# Designing a nanobody against phosphoribosyl-ATP pyrophosphatase

Target, phosphoribosyl-ATP pyrophosphatase from Planctomycetota: MPEDDVLNRLMSEIHNKAAQLPEKSYTTHLIRGGVEKMGAKILEEAAEVVDAAEKSTASDNDHLVYEACDVLYHLWVLLGSRGVTVDDLRRELQRREGTSGLEEKASRKAPDAT

Starting nanobody, numbered sequentially rather than by an antibody scheme: EVQLLESGGGEVQPGGSLRLSCAASGFTSEYSTLSWYRQAPGKQREWVSTIDFIDEIYYAESVKGRFTISRDNAKNTLYLQMSSLRAEDTAVYYCAKVKPFYYRGSGYVSSWGQGTLVTVKP

A model of the two together, with the target as the first chain:
Amino acid sequence: MPEDDVLNRLMSEIHNKAAQLPEKSYTTHLIRGGVEKMGAKILEEAAEVVDAAEKSTASDNDHLVYEACDVLYHLWVLLGSRGVTVDDLRRELQRREGTSGLEEKASRKAPDAT
Amino acid sequence: EVQLLESGGGEVQPGGSLRLSCAASGFTSEYSTLSWYRQAPGKQREWVSTIDFIDEIYYAESVKGRFTISRDNAKNTLYLQMSSLRAEDTAVYYCAKVKPFYYRGSGYVSSWGQGTLVTVKP
């Protein structure tokens, strides 16, 4: 419904572009560059978010939000090129809401018997 | 940190030529959208030229045919070759990194250089 419309629409657009690979599209350019290029862009944009946060004030986060959306876009491109959906992300986060980090680690790792 | 450092400004006669350079660091200029802007005394900063992430090139009407934008990805450097210079081209020239609005093809300037002065003598 309304709370996930834009994030779902962005992922759907990326799925469409991954299937069609339209020419002169920035998204197509990223996808054709592979995980190496998409990953490099995610890391570059993440560093710019950190820079923006260091320069933001408590009452003025507009630039920080703008930079954060650049990270989200580039992350969505990598995830969407692999067929990941927003619902996949929601299911994982919902799973974490019902399980503490310490409980999960204990259940995934047996004690060292050696 | 993103840094853009312009150079190559100076004084020139009408009809003359100059080549501006913009050394980029903190990001890879290849696959980036980079632009030149200029600001004449007492005027607002105006767009001059753009080279986008797939090397498509755009010019403001006032400079079309006289200015040539290019980049050297091995040197991480953007250039503006200016020719047939006129008094109206006198301005501080700024290098800019542009981030696209990924839906619409337009963008915003995320980083500015400090500028280099070009003066076309009367």

All structures and binding outcomes here are computed, not measured.

## 1. Y31N and K97T

Binder Y31 in CDR1 rests against target H29 and K37, while K97 in CDR3 forms salt bridges with target E44 and E48. Are Y31N and K97T tolerated without loss of predicted affinity?

Result: No, predicted affinity falls, and the starting design stays. The mutant has no reliable pose to inspect, but removing a positive charge beside the target's glutamates is a plausible cost.

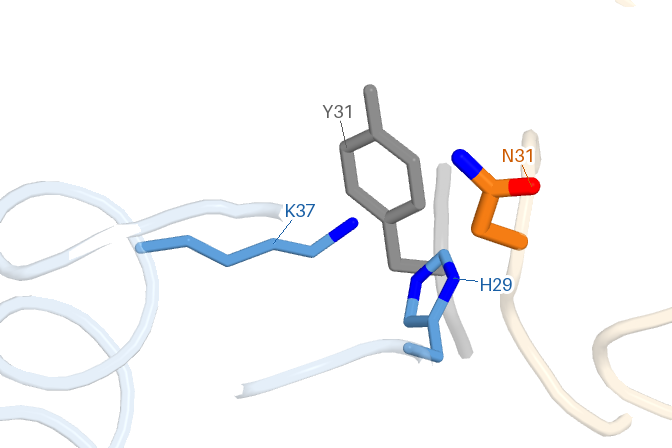
Y31N beside target H29 and K37, with the old side chain gray, the new one orange and target residues blue. The close-ups each come from a single predicted structure, whose polar contacts are dashed; only those that persist from model to model count as bonds in the text.

## 2. Y31R and I54F

Binder Y31 lies against target H29 and K37, and I54 in CDR2 against target K24. What is the expected effect of Y31R with I54F?

Result: Binding is expected to diminish, so neither is kept. The complex cannot be modelled with confidence. Arginine may be repelled by target K37, though the bulkier phenylalanine could also contribute.

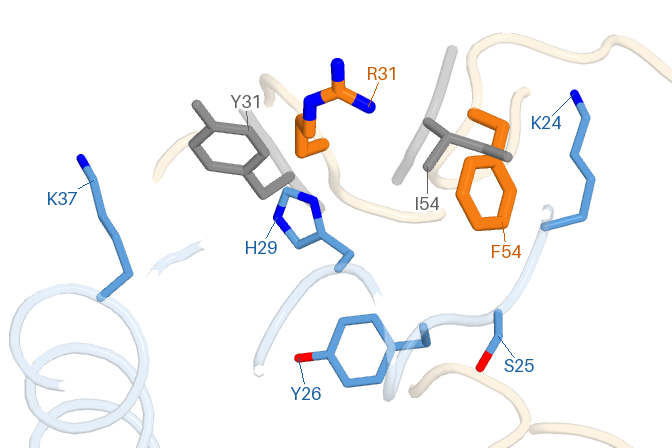
I54F and Y31R with target K24, S25, Y26, H29 and K37.

## 3. Y31D and F101Y

Binder Y31 contacts target H29 and K37, and F101 in CDR3 leans on target Y66. If built, would the Y31D, F101Y mutant beat the starting design?

Result: Most likely, yes, and both substitutions carry forward. D31 hydrogen-bonds to H29 and forms a salt bridge with K37. Y101 has no stable contact, while binder E1 gains a salt bridge with target K55. Charge pairing at K37 probably helps, although neither substitution is tested alone.

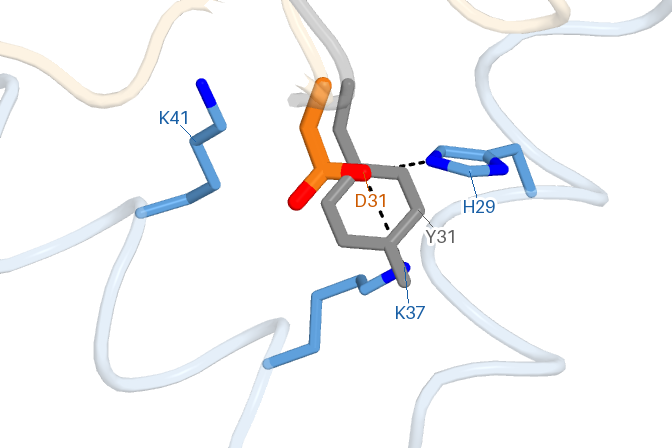
Y31D with target H29, K37 and K41.

## 4. F27H and F53S

Binder F27 in CDR1 sits against target E44, and F53 in CDR2 covers target S25, Y26 and H29. Is the F27H, F53S version a better binder than the best design so far?

Result: No, it is predicted to be poorer and is dropped. No dependable pose emerges. Serine is probably too small to replace the ring's packing, but F27H may share the blame.

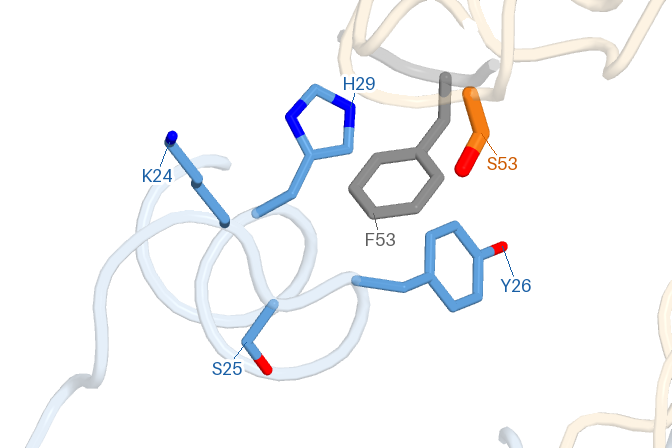
F53S with target K24, S25, Y26 and H29.

## 5. T28R, I54W and K99M

Binder T28 in CDR1 grazes target E44, and I54 meets target K24. K99 in CDR3, initially salt-bridged to an acidic cluster, now only brushes target D70. Do T28R, I54W and K99M improve predicted affinity?

Result: No, computed affinity is poorer, and all are discarded. The mutant's placement is uncertain. Methionine may suit the acidic surroundings less well than lysine, or the larger side chains may crowd the interface.

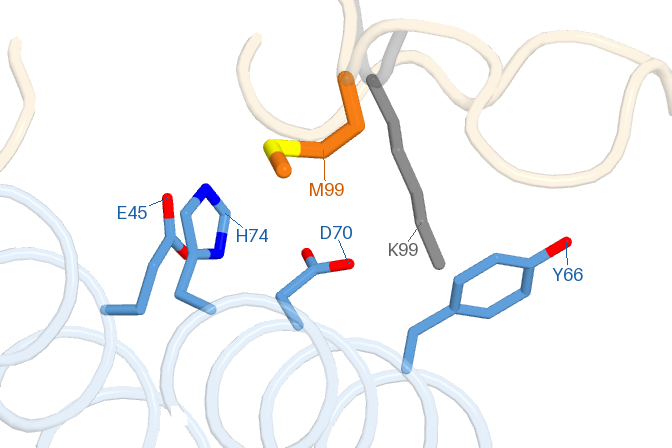
K99M with target E45, Y66, D70 and H74.

## 6. F53Y and K97R

Binder F53 covers target S25, Y26 and H29, while K97 pairs with target E44 and E48. Are F53Y and K97R tolerated without loss of predicted affinity?

Result: Yes, predicted affinity even improves, and both are kept. Y53 retains the packing and adds hydrogen bonds to the backbone of target loop residues K24, S25 and Y26. R97 extends the salt bridges to target E45, despite approaching the like-charged K41. Binder T28 gains a backbone hydrogen bond to E44, while I54 and E56 stop packing against K24. Both substitutions plausibly help by adding polar contacts while preserving the original chemistry.

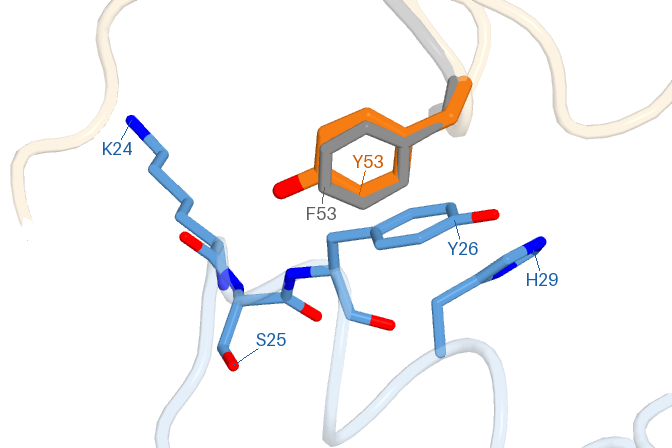
F53Y with target K24, S25, Y26 and H29.

## 7. D31W, P100L and Y103R

Binder D31 bonds with target H29 and K37. In CDR3, P100 rests on target Y26 and Y103 on target L10. What should D31W, P100L and Y103R do to binding?

Result: They are expected to weaken it and are dropped. W31 spreads over target H29, L30, G33 and K37 but gives up the hydrogen bond and salt bridge. L100 loses Y26, and R103 merely skims target E13. The extra packing apparently cannot repay these losses.

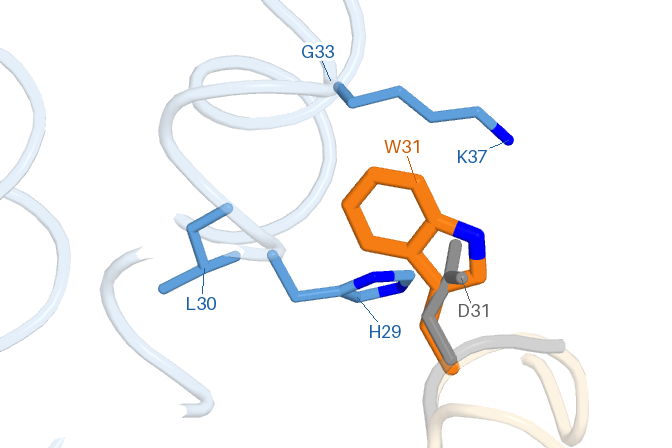
D31W with target H29, L30, G33 and K37.

## 8. F27Y, E56D, R97L and Y108F

Binder F27 touches target E44, E56 in CDR2 grazes target K24, and R97 bridges to target E44, E45 and E48. Y108 in CDR3 lies on target Y66 and hydrogen-bonds to D70. Would a mutant with F27Y, E56D, R97L and Y108F beat the best design so far?

Result: Probably not; it falls short in the prediction and is set aside. Y27 and L97 make no lasting contact, and F108 keeps Y66 but lacks the hydroxyl for D70. D56 gains a salt bridge with K24, probably too little to offset those lost at position 97.

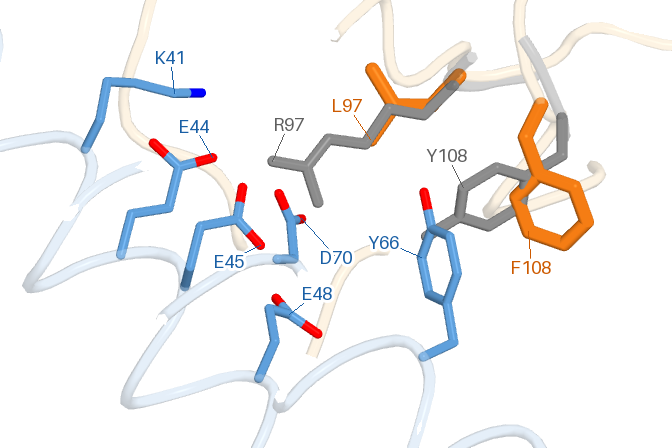
R97L and Y108F with target K41, E44, E45, E48, Y66 and D70.

## 9. E30Q, Y53H, I54V and Y102M

Binder E30 in CDR1 has no stable contact, Y53 grips the target's K24–Y26 backbone, and I54 touches target H29. Y102 in CDR3 hydrogen-bonds to target D70 and leans on Y73. Do E30Q, Y53H, I54V and Y102M make a better binder?

Result: No, the mutant is predicted to be far poorer and is rejected. It has no trustworthy pose. Replacing both tyrosines may sacrifice packing and hydrogen bonding together.

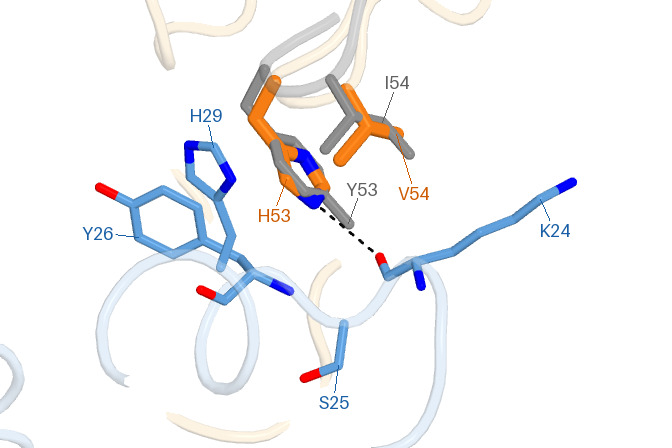
Y53H and I54V with target K24, S25, Y26 and H29.

## 10. G26S, F27S, E56D and Y102E

Binder G26 in CDR1 skims target E44 and E48, and F27 rests on E44. Binder E56 brushes target K24, while Y102 engages target D70 and Y73. Do G26S, F27S, E56D and Y102E raise predicted affinity?

Result: No, modelled affinity is poorer, so none is kept. S26 and S27 lack stable contacts, and binder V2, T28 and I54 also lose interactions. D56 pairs with K24, while E102 shifts to a salt bridge with target K17 and hydrogen bonds along S25–T27. These gains seemingly fail to replace the aromatic packing.

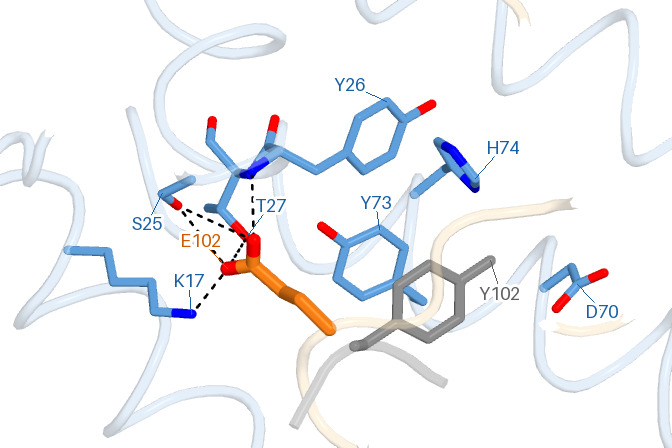
Y102E with target K17, S25, Y26, T27, D70 and Y73.

## 11. T28S and R104D

Binder T28 hydrogen-bonds through its backbone to target E44, and R104 in CDR3 has no steady partner. Are T28S and R104D tolerated?

Result: Yes, computed affinity even improves, and both carry forward. S28 keeps the backbone bond, and D104 likewise lacks a partner. The contacts do not explain the gain.

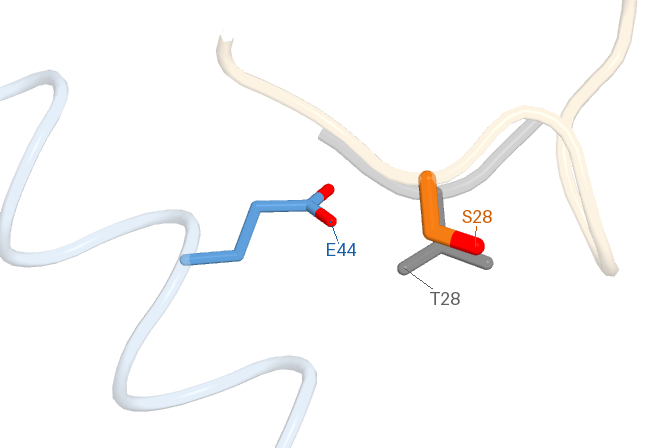
T28S with target E44.

## 12. G26N, S28N, E56F and Y108I

Binder G26 lies near target E44 and E48, and S28 bonds to E44. Binder E56 now forms a salt bridge with target K24, while Y108 engages target Y66 and D70. What effect is expected from G26N, S28N, E56F and Y108I?

Result: Binding is expected to diminish greatly, and the mutant is dropped. With no convincing pose, the cause is unclear. Replacing glycine might strain CDR1, adding to the loss of polar groups at positions 56 and 108.

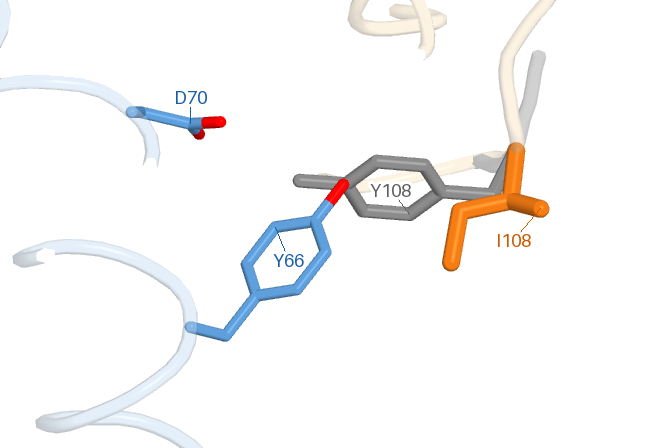
Y108I with target Y66 and D70.

## 13. I54E, E56R and P100H

Binder I54 touches target H29, E56 pairs with target K24, and P100 sits on target Y26. Would a mutant with I54E, E56R and P100H outdo the best design so far?

Result: Most likely, yes, and all are adopted. E54 still packs against H29 and adds a hydrogen bond to it. R56 contacts K24 without the salt bridge, H100 stays on Y26, and the backbone of binder Y102 gains a hydrogen bond to target K17. The new bonds may outweigh the lost charge pair.

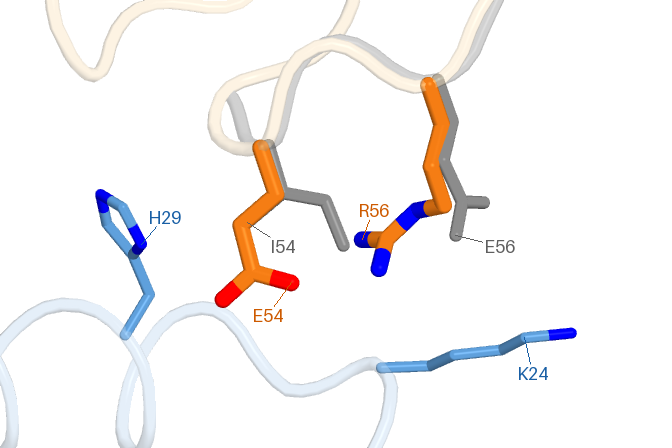
I54E and E56R with target K24 and H29.

## 14. E30D and S106A

Binder E30 now forms a salt bridge with target K37, while S106 in CDR3 has no regular contact. Is the E30D, S106A version a better binder?

Result: No, it is modelled as poorer and is not kept. D30 scarcely reaches K37, and A106 finds no partner. Aspartate, one carbon shorter than glutamate, probably has the charge but not the reach.

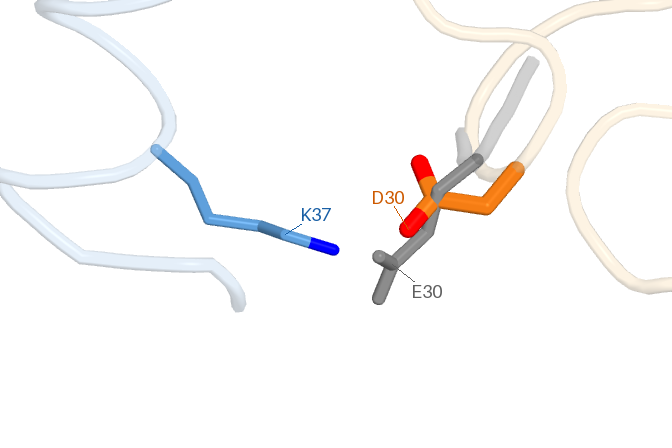
E30D with target K37.

## 15. S32T and Y102W

Binder S32 in CDR1 grazes target K41. Binder Y102 rests on target Y73 and hydrogen-bonds to C69, D70 and, through its own backbone, K17. Do S32T and Y102W give better predicted affinity?

Result: No, predicted affinity is about equal, so the best design so far stands. T32 hydrogen-bonds to K41. W102 keeps Y73 and K17 but trades the C69 and D70 bonds for packing against target L10 and E13. Binder R97 loses its bridge to target E44. Gains and losses appear to cancel.

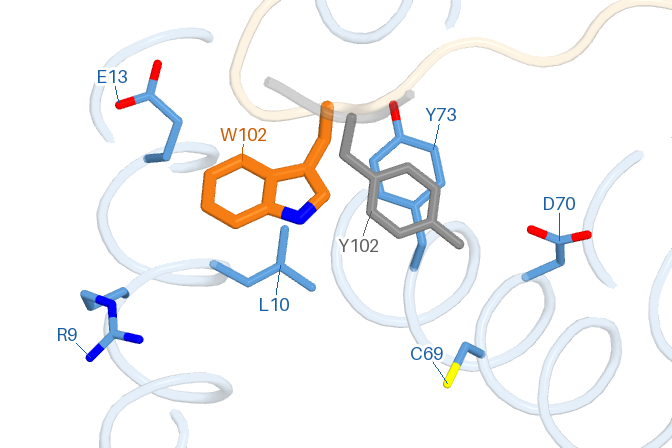
Y102W with target R9, L10, E13, C69, D70 and Y73.

## 16. S32T, Y58D, Y102W and Y108R

Binder S32 still skims target K41, and Y102 engages target K17, C69, D70 and Y73. Binder Y58 in CDR2 has no stable contact, and Y108 lies on target Y66. Are S32T, Y58D, Y102W and Y108R tolerated together?

Result: Yes, predicted affinity even improves, and all are kept. W102 again packs against target L10, E13 and Y73, T32 only brushes K41, and neither D58 nor R108 holds a contact. Binder Y101 now hydrogen-bonds to D70 and packs against D70 and Y73. Comparison with mutant 15 points to Y58D, Y108R or both, perhaps because removing the ring at 108 lets Y101 settle in.

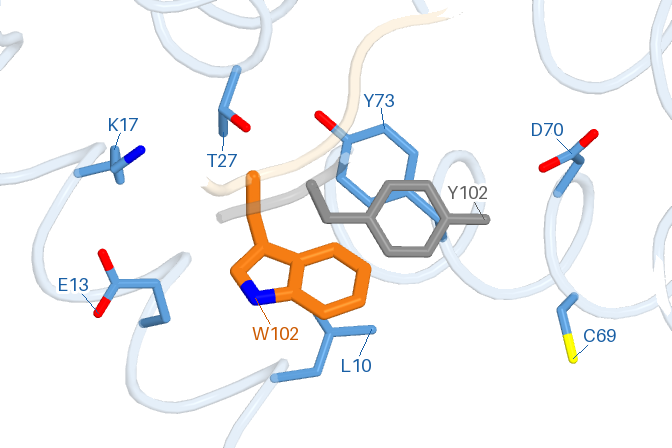
Y102W with target L10, E13, K17, T27, C69, D70 and Y73.

## The final design

Mutant 16 is the best overall, with a confidently modelled interface and far better predicted binding than the start.

Final sequence: EVQLLESGGGEVQPGGSLRLSCAASGFSSEDTTLSWYRQAPGKQREWVSTIDYEDRIDYAESVKGRFTISRDNAKNTLYLQMSSLRAEDTAVYYCARVKHYWYDGSGRVSSWGQGTLVTVKP

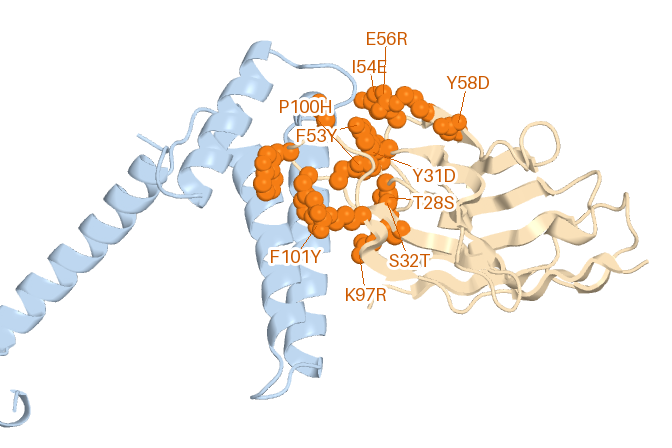
The final complex, with the target pale blue, the binder pale orange and side chains that differ from the start as orange spheres.

## What this target wants

Because substitutions come in groups, these preferences are inferences. The predictions favor positive side chains at binder positions 97 and 99, facing the target's acidic helices around E45, E48, E67 and D70. Near target H29 and K37 they favor acids: binder D31, E54 and the longer glutamate at 30.

They also favor aromatic packing, with binder F27 against target E44, Y53 along target S25, Y26 and H29, Y101 against target D70 and Y73, and tyrosine or tryptophan at 102, also on target Y73.

The predictions disfavor mutants that neutralize 97 or 99, put bulky or positive residues at 31, or shrink the side chains at 27, 53 or 102. A salt bridge to target K24 appears dispensable, and gaining it does not rescue mutants that lose these central contacts.